How can a small protein cover a patch of greasy and aromatic side chains while also accommodating the positive charges around it? That is the problem posed by this largely helical site on GTP pyrophosphokinase from Bacillota, where leucines, isoleucine and tryptophans lie among lysines and an arginine. The structures and binding effects described here all come from computation, and none has been measured.

The target sequence is: MLNYIRALLIMLWAHKGQKDKGGHLYWGHPWRVSCHVKGWRAKTIALLHDVIEDNPVLTLANFYFLDDEQRAALKLLTHDKSVPYFDYVQQIKMNKLAREVKLADLNDNMDLTRLGKITHKDEERYKKYAYCVEILKNAHQ

The starting design, a minibinder of 66 residues, is: MSEEEEEEVVRLLAIAFELYSETHSDEEIFDAFVKAPSDDPEDAELLRRLAERARELYRERKRRRQ

Folding the sequences together gives this model.
């Protein structure tokens, strides 16, 4: 519980004032992702999964309370923009914790009902995310 | 949890109330923390009690600043 609350405060601080594509405050996205994974350890990573990607002055060292498995998962979930998106998703397949969080992340991003007007670009992102969900679901069959 | 860890949770949650006070009522923030995704009913009840203590701490600090 305590480490989850530490992550919650960091997430709320890091995303303060940030808006999602639907114009809503961004903190709702990591919070909803955390609701769809099980256990305090996975929920903690779900809250943090976009923090470093959106705040590149932060590093894994700033999250002193994470264990080694959580640090490895958070590193995998942080997309280095020099890596093609599908290669980034392929790297996630090998880590159970990162895969569970990424599946929940993709499912939240595929919810078009939170958008005002759905554009062609939104539809293309949905198709991309749906493909990635199938990649991750089949990782350990 | 230890009493020291519980008091740290209360302090952190009170900061969260302050951080979003300009965009959310303390009732809206409390509802988010109560609905926090816990898989264990005992943890959910503990978090609810700690969030209530944090809301009272936040309200007390707010009154002192006015």
């Amino acid at each position: 519980m305590l480490n989850y609350i530490r992550a919650l405060l960091i997430m709320l601080w890091a995303h303060k004032g940030q808006k999602d594509k639907g114009g809503h405050l961004y903190w709702g996205h990591p919070w909803r992702v955390s609701c769809h994974v099980k256990g305090w350890r996975a929920k903690t990573i779900a809250l943090l999964h976009d923090v470093i990607e959106d705040n590149p002055v932060l590093t894994l060292a700033n999250f002193y309370f994470l264990d080694d498995e959580q640090r490895a998962a958070l590193k995998l979930l942080t997309h280095d923009k020099s890596v093609p998106y599908f290669d980034y998703v392929q790297q996630i397949k090998m880590n159970k914790l990162a895969r569970e969080v990424k599946l929940a992340d993709l499912n939240d991003n595929m919810d078009l009902t939170r958008l005002g007007k759905i554009t062609h670009k939104d539809e293309e992102r949905y198709k991309k995310y749906a493909y990635c969900v199938e990649i991750l679901k089949n990782a350990h069959q | 949890m230890s009493e020291e860890e519980e008091e740290e949770v209360v302090r952190l949650l009170a900061i969260a109330f302050e951080l979003y006070s300009e965009t959310h009522s303390d009732e809206e923030i409390f509802d988010a923390f109560v609905k926090a995704p816990s898989d264990d009913p005992e943890d959910a009840e503990l978090l609810r009690r700690l969030a209530e203590r944090a809301r009272e701490l936040y309200r007390e600090r707010k009154r002192r600043r006015q």

Each candidate makes its changes to the reference, the best design up to that point. Changed residues always belong to the binder.

Problem: Binder P37 lies in a loop, rests against target Y4 and K43, and forms a backbone hydrogen bond to K43. What does P37->M do?

Solution: It is expected to hurt. Methionine touches target Y4 and W40 but loses K43, and binder S38 slips off W40. Proline's rigid ring probably holds the loop in a shape that a flexible side chain cannot maintain.

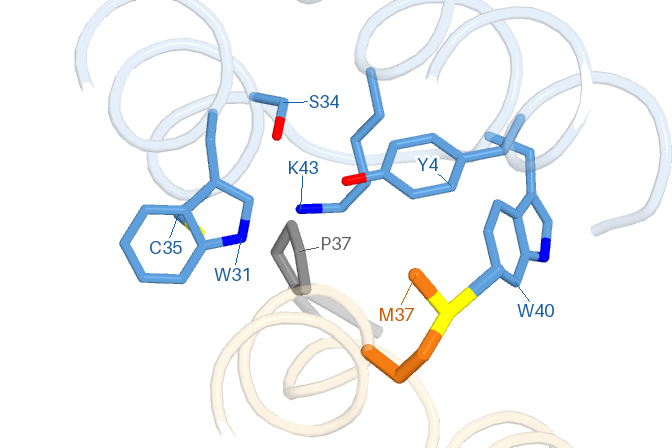
P37->M near target Y4, W40 and K43, with the old side chain gray, the new one orange and target residues blue. Dashes in these pictures mark polar contacts in a single prediction; the text goes by what most predictions agree on, which may be fewer bonds.

Problem: Y20, in the binder's first helix, hydrogen-bonds to the backbone of target L12 and lies against L12, K16, L25 and W27. How does Y20->F fare?

Solution: The candidate is expected to be a much weaker binder. Phenylalanine keeps only target L12 and W27, and binder V9, L12 and L19 each lose a contact. The missing hydroxyl seems to anchor the ring, and perhaps the helix with it.

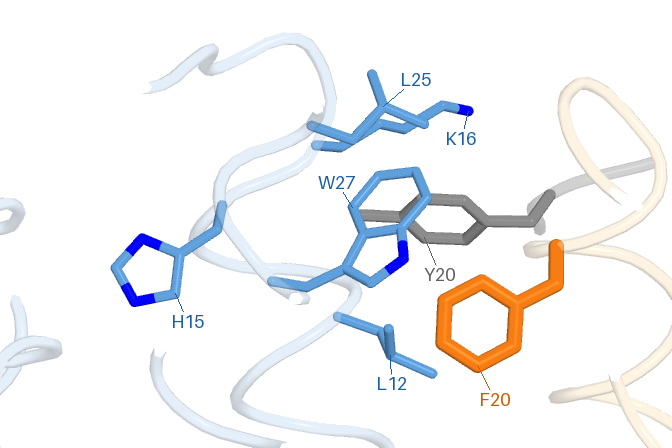
Y20->F beside target L12, K16, L25 and W27.

Problem: In the same helix, E8 touches target L2 and forms a salt bridge with R6, while L19 meets target L12, W13 and K16. What follows from E8->K with L19->M?

Solution: The pair comes out far behind in the prediction, which finds no reliable binding arrangement. Lysine may be repelled by target R6, but its effect cannot be separated from the methionine's.

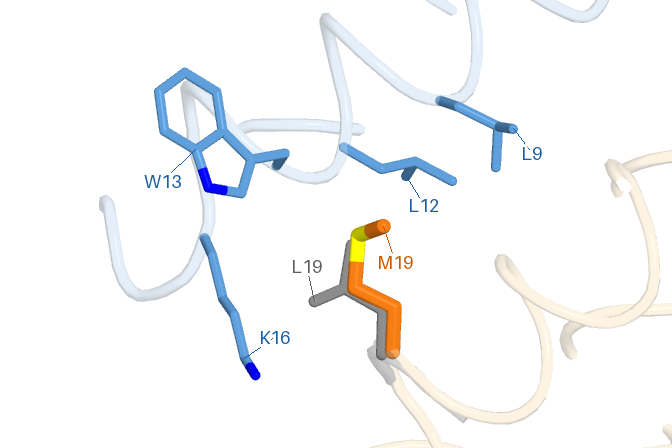
L19->M near target L9, L12, W13 and K16.

Problem: D43, in the binder's third helix, contacts target M1 and W40 and hydrogen-bonds to W40. What is the effect of D43->T?

Solution: This is expected to hurt badly, and the binder can no longer be placed with confidence. Threonine's short, branched side chain probably cannot replace the carboxylate as a partner for the tryptophan's NH.

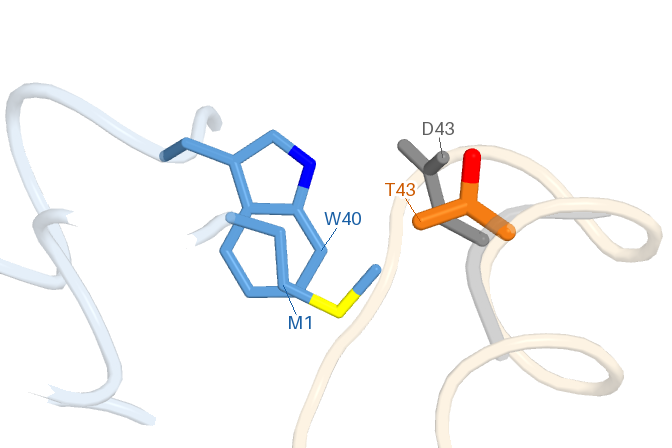
D43->T beside target M1 and W40.

Problem: The binder's terminal M1 touches the target's own M1, and V9 in the first helix sits against target L2 and I5. How do M1->A and V9->M compare with the reference?

Solution: The prediction is about level. Alanine makes no lasting contact, while M9 keeps target L2 and I5 and adds M1. Binder L19 and S38 lose contacts, so gains and losses may cancel.

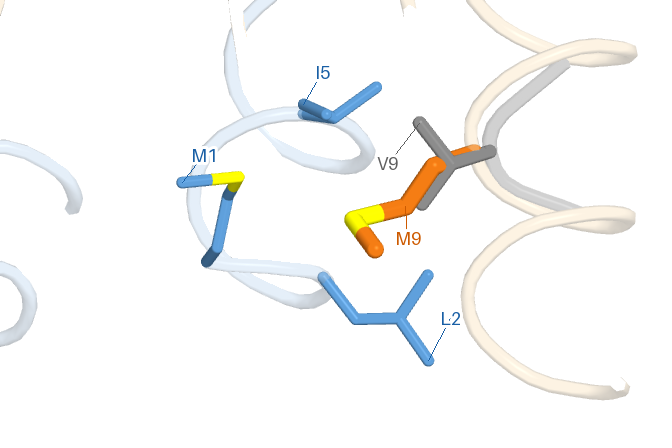
V9->M near target M1, L2 and I5.

Problem: E8->D keeps the charge but shortens the first-helix side chain that reaches target L2 and R6. What happens?

Solution: A much weaker binder is expected. Aspartate only grazes target L2, the salt bridge disappears, and binder L19 and S38 lose contacts. Charge alone seems insufficient without glutamate's reach, and aspartate is also a poorer helix former.

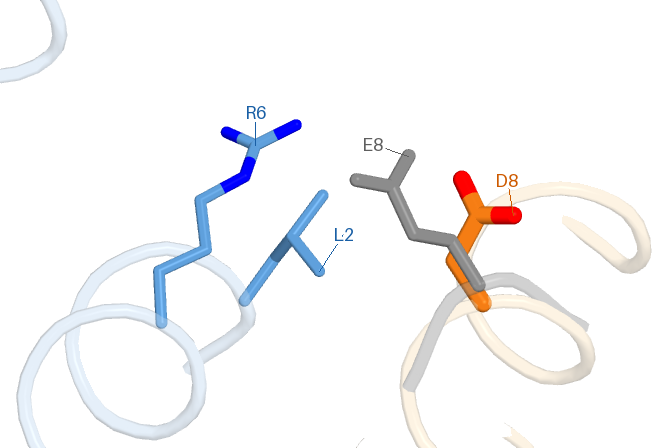
D8 replacing E8 beside target L2 and R6.

Problem: Binder loop residue D39 touches target K38 and hydrogen-bonds to the backbone of G39. What does D39->E bring?

Solution: Predicted binding is essentially unchanged. Glutamate keeps target K38 and swaps the hydrogen bond for a salt bridge with K43, apparently an even trade.

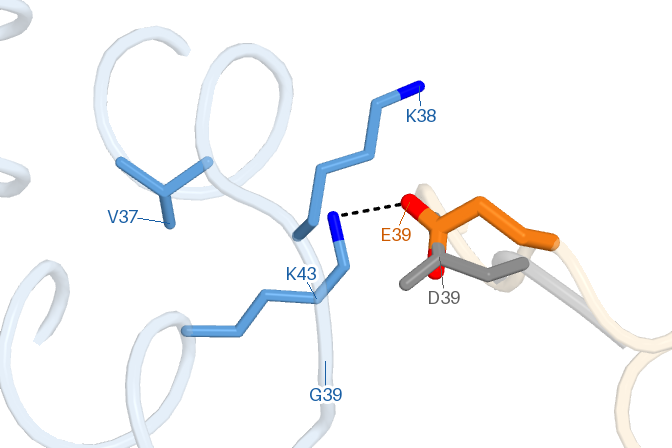
D39->E near target K38, G39 and K43.

Problem: In the same loop, S38 rests on target W40. How does S38->A fare?

Solution: It comes out ahead in the prediction and becomes the reference. Alanine touches the same tryptophan, so no new contact explains the gain. A methyl group may suit the aromatic surface better than a hydroxyl that has no hydrogen bond to the target.

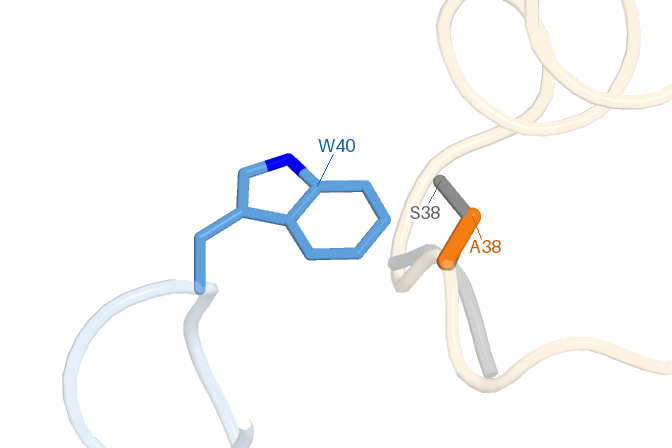
S38->A against target W40.

Problem: First-helix Y20 now contacts target L12, K16 and W27, still hydrogen-bonding to the L12 backbone. What comes of Y20->R?

Solution: The change is expected to hurt greatly. Arginine touches target L12 and W27 but loses K16 and the hydrogen bond. Binder V9, L12 and L19 shed contacts, although A36 and P37 gain some. As with phenylalanine, the lost anchor is a likely cause, and positive charge near target K16 may add to the cost.

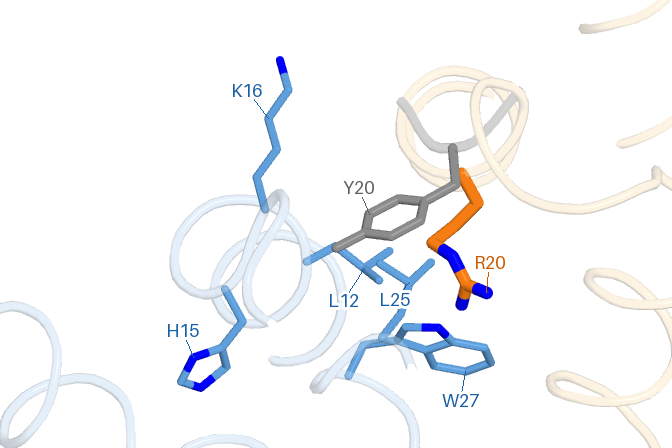
Y20->R near target L12, K16 and W27.

Problem: F33 in the binder's second helix lies on target L8, and L46 in the third lies on target M1. What do F33->Y and L46->M do together?

Solution: The candidate is expected to be a weaker binder. Both residues keep their partners, so the contacts leave this unexplained. A hydroxyl near leucine or a more flexible side chain could be responsible, but neither is tested alone.

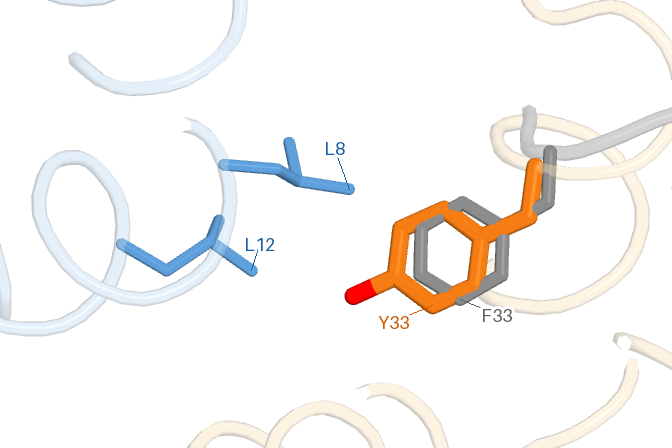
F33->Y beside target L8 and L12.

Problem: L13 in the binder's first helix touches target I5, while loop residue A36 has no consistent contact. What results from L13->I with A36->G?

Solution: The pair is expected to help, and both changes pass into the reference. I13 only brushes target I5, and G36 brushes C35 and K43. Binder F33 gains I5, while P37 trades packing against S34, C35 and K43 for W40. The interface may settle into a better fit, though neither change can be credited separately.

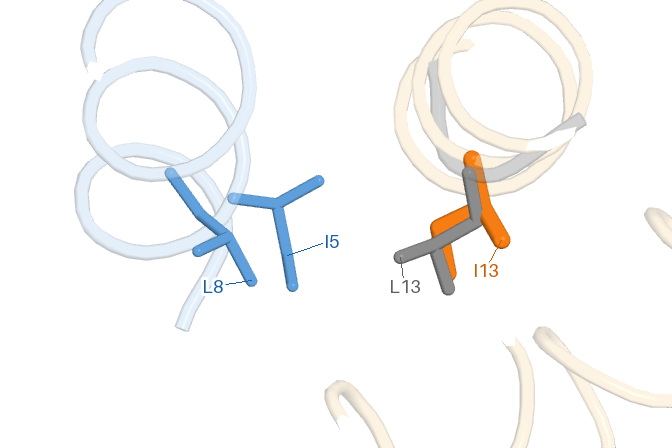
L13->I near target I5 and L8.

Problem: A32, in the binder's second helix, touches target W27 and makes a backbone hydrogen bond to W31. What about A32->I?

Solution: A stronger binder is expected, and it becomes the reference. Isoleucine keeps both interactions and reaches target L8, although binder H24 loosens from W27. The larger side chain probably fills nonpolar space that alanine leaves empty.

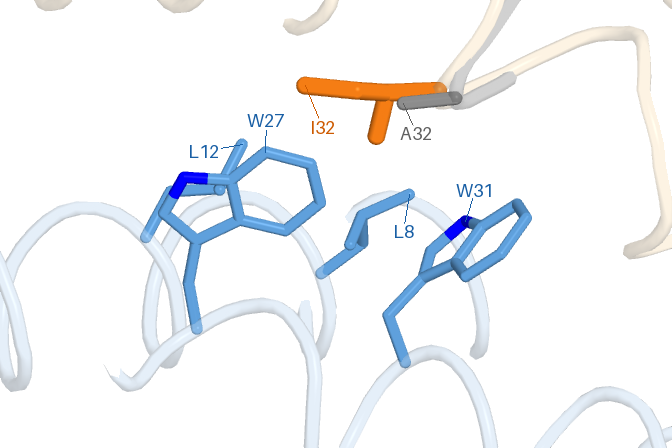
A32->I among target L8, L12, W27 and W31.

Problem: In this reference, Y20 retains its hydrogen bond to the target L12 backbone and its contacts with L12, K16 and W27. How does Y20->F fare here?

Solution: It comes out behind in the prediction, though less severely than before. Phenylalanine holds target L12 and K16 but loses W27 and the hydrogen bond, and binder L19 loses its packing on L12, W13 and K16. Again the hydroxyl appears to position its neighbour as well as its own ring.

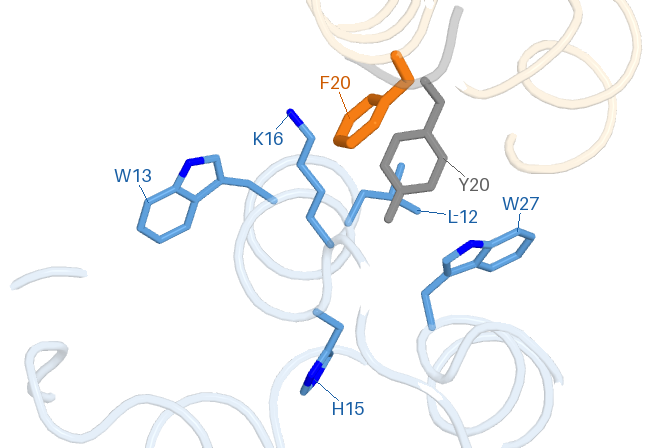
Y20->F near target L12, W13, K16 and W27.

Problem: Binder loop residue H24 lightly touches target L25 and W27, and third-helix L50 just reaches target M1. What follows from H24->W with L50->N?

Solution: Together they are expected to hurt. Tryptophan settles against target L12, L25 and W27, while asparagine has no stable contact. Binder I13 and Y20 gain interactions, but binder L12, I15 and L19 each lose one. The large ring may displace the first helix, or asparagine may unsettle the third.

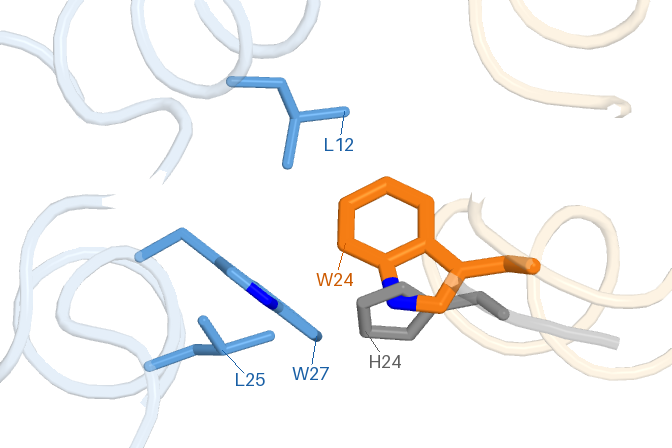
H24->W beside target L12, L25 and W27.

Problem: What does L50->M do to that light contact between the binder's third helix and target M1?

Solution: It makes little difference to the prediction. Methionine also just skims target M1, and the binder's own M1 loses its contact. This peripheral position seems to accept either nonpolar side chain.

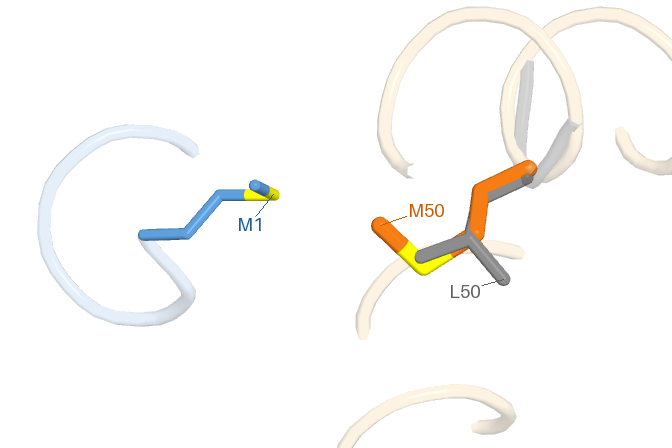
L50->M near target M1.

Problem: Loop residue D39 now has a salt bridge with target K43, as well as its K38 contact and hydrogen bond to the G39 backbone. What happens with D39->N?

Solution: The candidate is expected to bind about as well as the reference. Asparagine only brushes target V37, K38, G39 and K43. The polar links it gives up may be worth little because water competes for them.

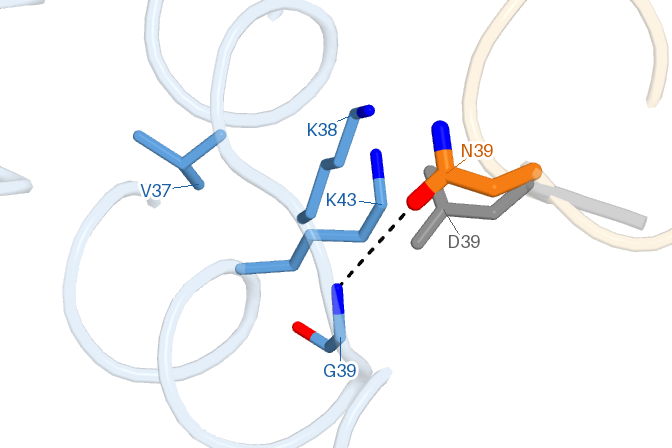
D39->N near target V37, K38, G39 and K43.

Problem: How does D39->E affect the same loop contacts with target K38, G39 and K43?

Solution: The prediction again shows no real change. Glutamate keeps all of them and adds packing against target K43, which suggests that this position tolerates extra length.

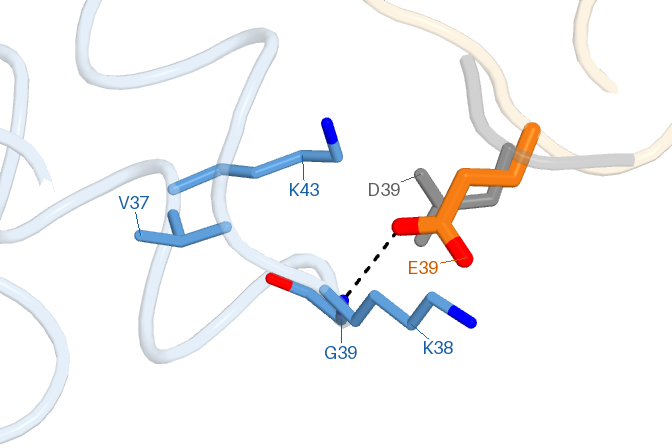
D39->E beside target K38, G39 and K43.

Problem: Second-helix I32 sits against target L8 and W27, with a backbone hydrogen bond to W31. What does I32->F do?

Solution: It comes out far behind in the prediction. Phenylalanine keeps those interactions and adds packing on target L12 and W31, while binder H24 gains L25. The contacts do not explain the drop, but the space may fit isoleucine and be crowded by a rigid ring.

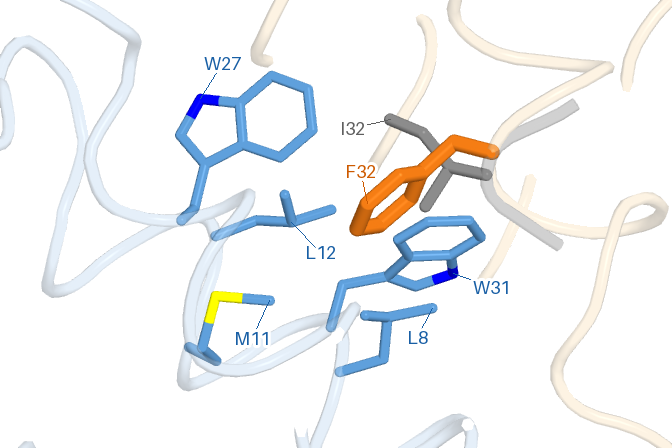
I32->F among target L8, L12, W27 and W31.

The best design overall carries L13->I, A32->I, A36->G and S38->A. It is expected to be a much stronger binder than the starting design, and its interface is predicted with confidence.

Its sequence is: MSEEEEEEVVRLIAIAFELYSETHSDEEIFDIFVKGPADDPEDAELLRRLAERARELYRERKRRRQ

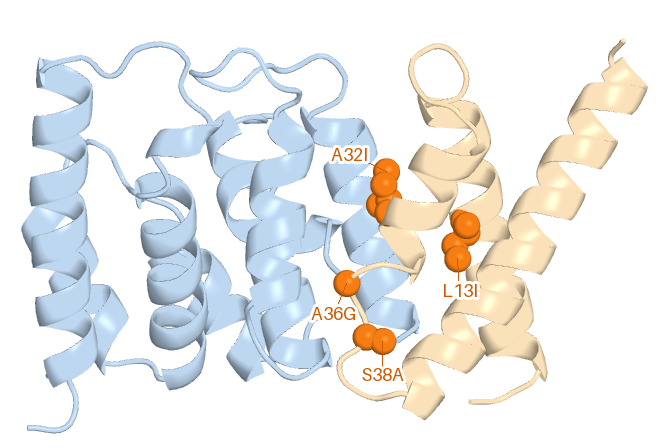
The final complex, with the target pale blue, the binder pale orange and side chains that differ from the start as orange spheres.

What does this target want from a binder? The predictions favor a nonpolar face fitted closely to the site. Binder V9, L12, I15 and L19 follow the target surface from L2 to K16, I32 and F33 cover L8, and L46 and L47 cover M1. Position 32 does best with a medium, branched side chain, while the loop near target W40 does best with proline at 37 and alanine at 38. I13 and G36 are favored as a pair.

The predictions also favor specific polar partners: tyrosine at binder position 20 for the target L12 backbone, and aspartate at 43 for target W40. Glutamate is preferred at 8, although its salt bridge with target R6 does not persist in the final model. Position 39 accepts aspartate, glutamate or asparagine, and 50 accepts leucine or methionine.

The changes to avoid, by these predictions, are replacing Y20, shortening E8, putting threonine at 43 or methionine at 37, and placing phenylalanine at 32, where more contacts come with weaker predicted binding.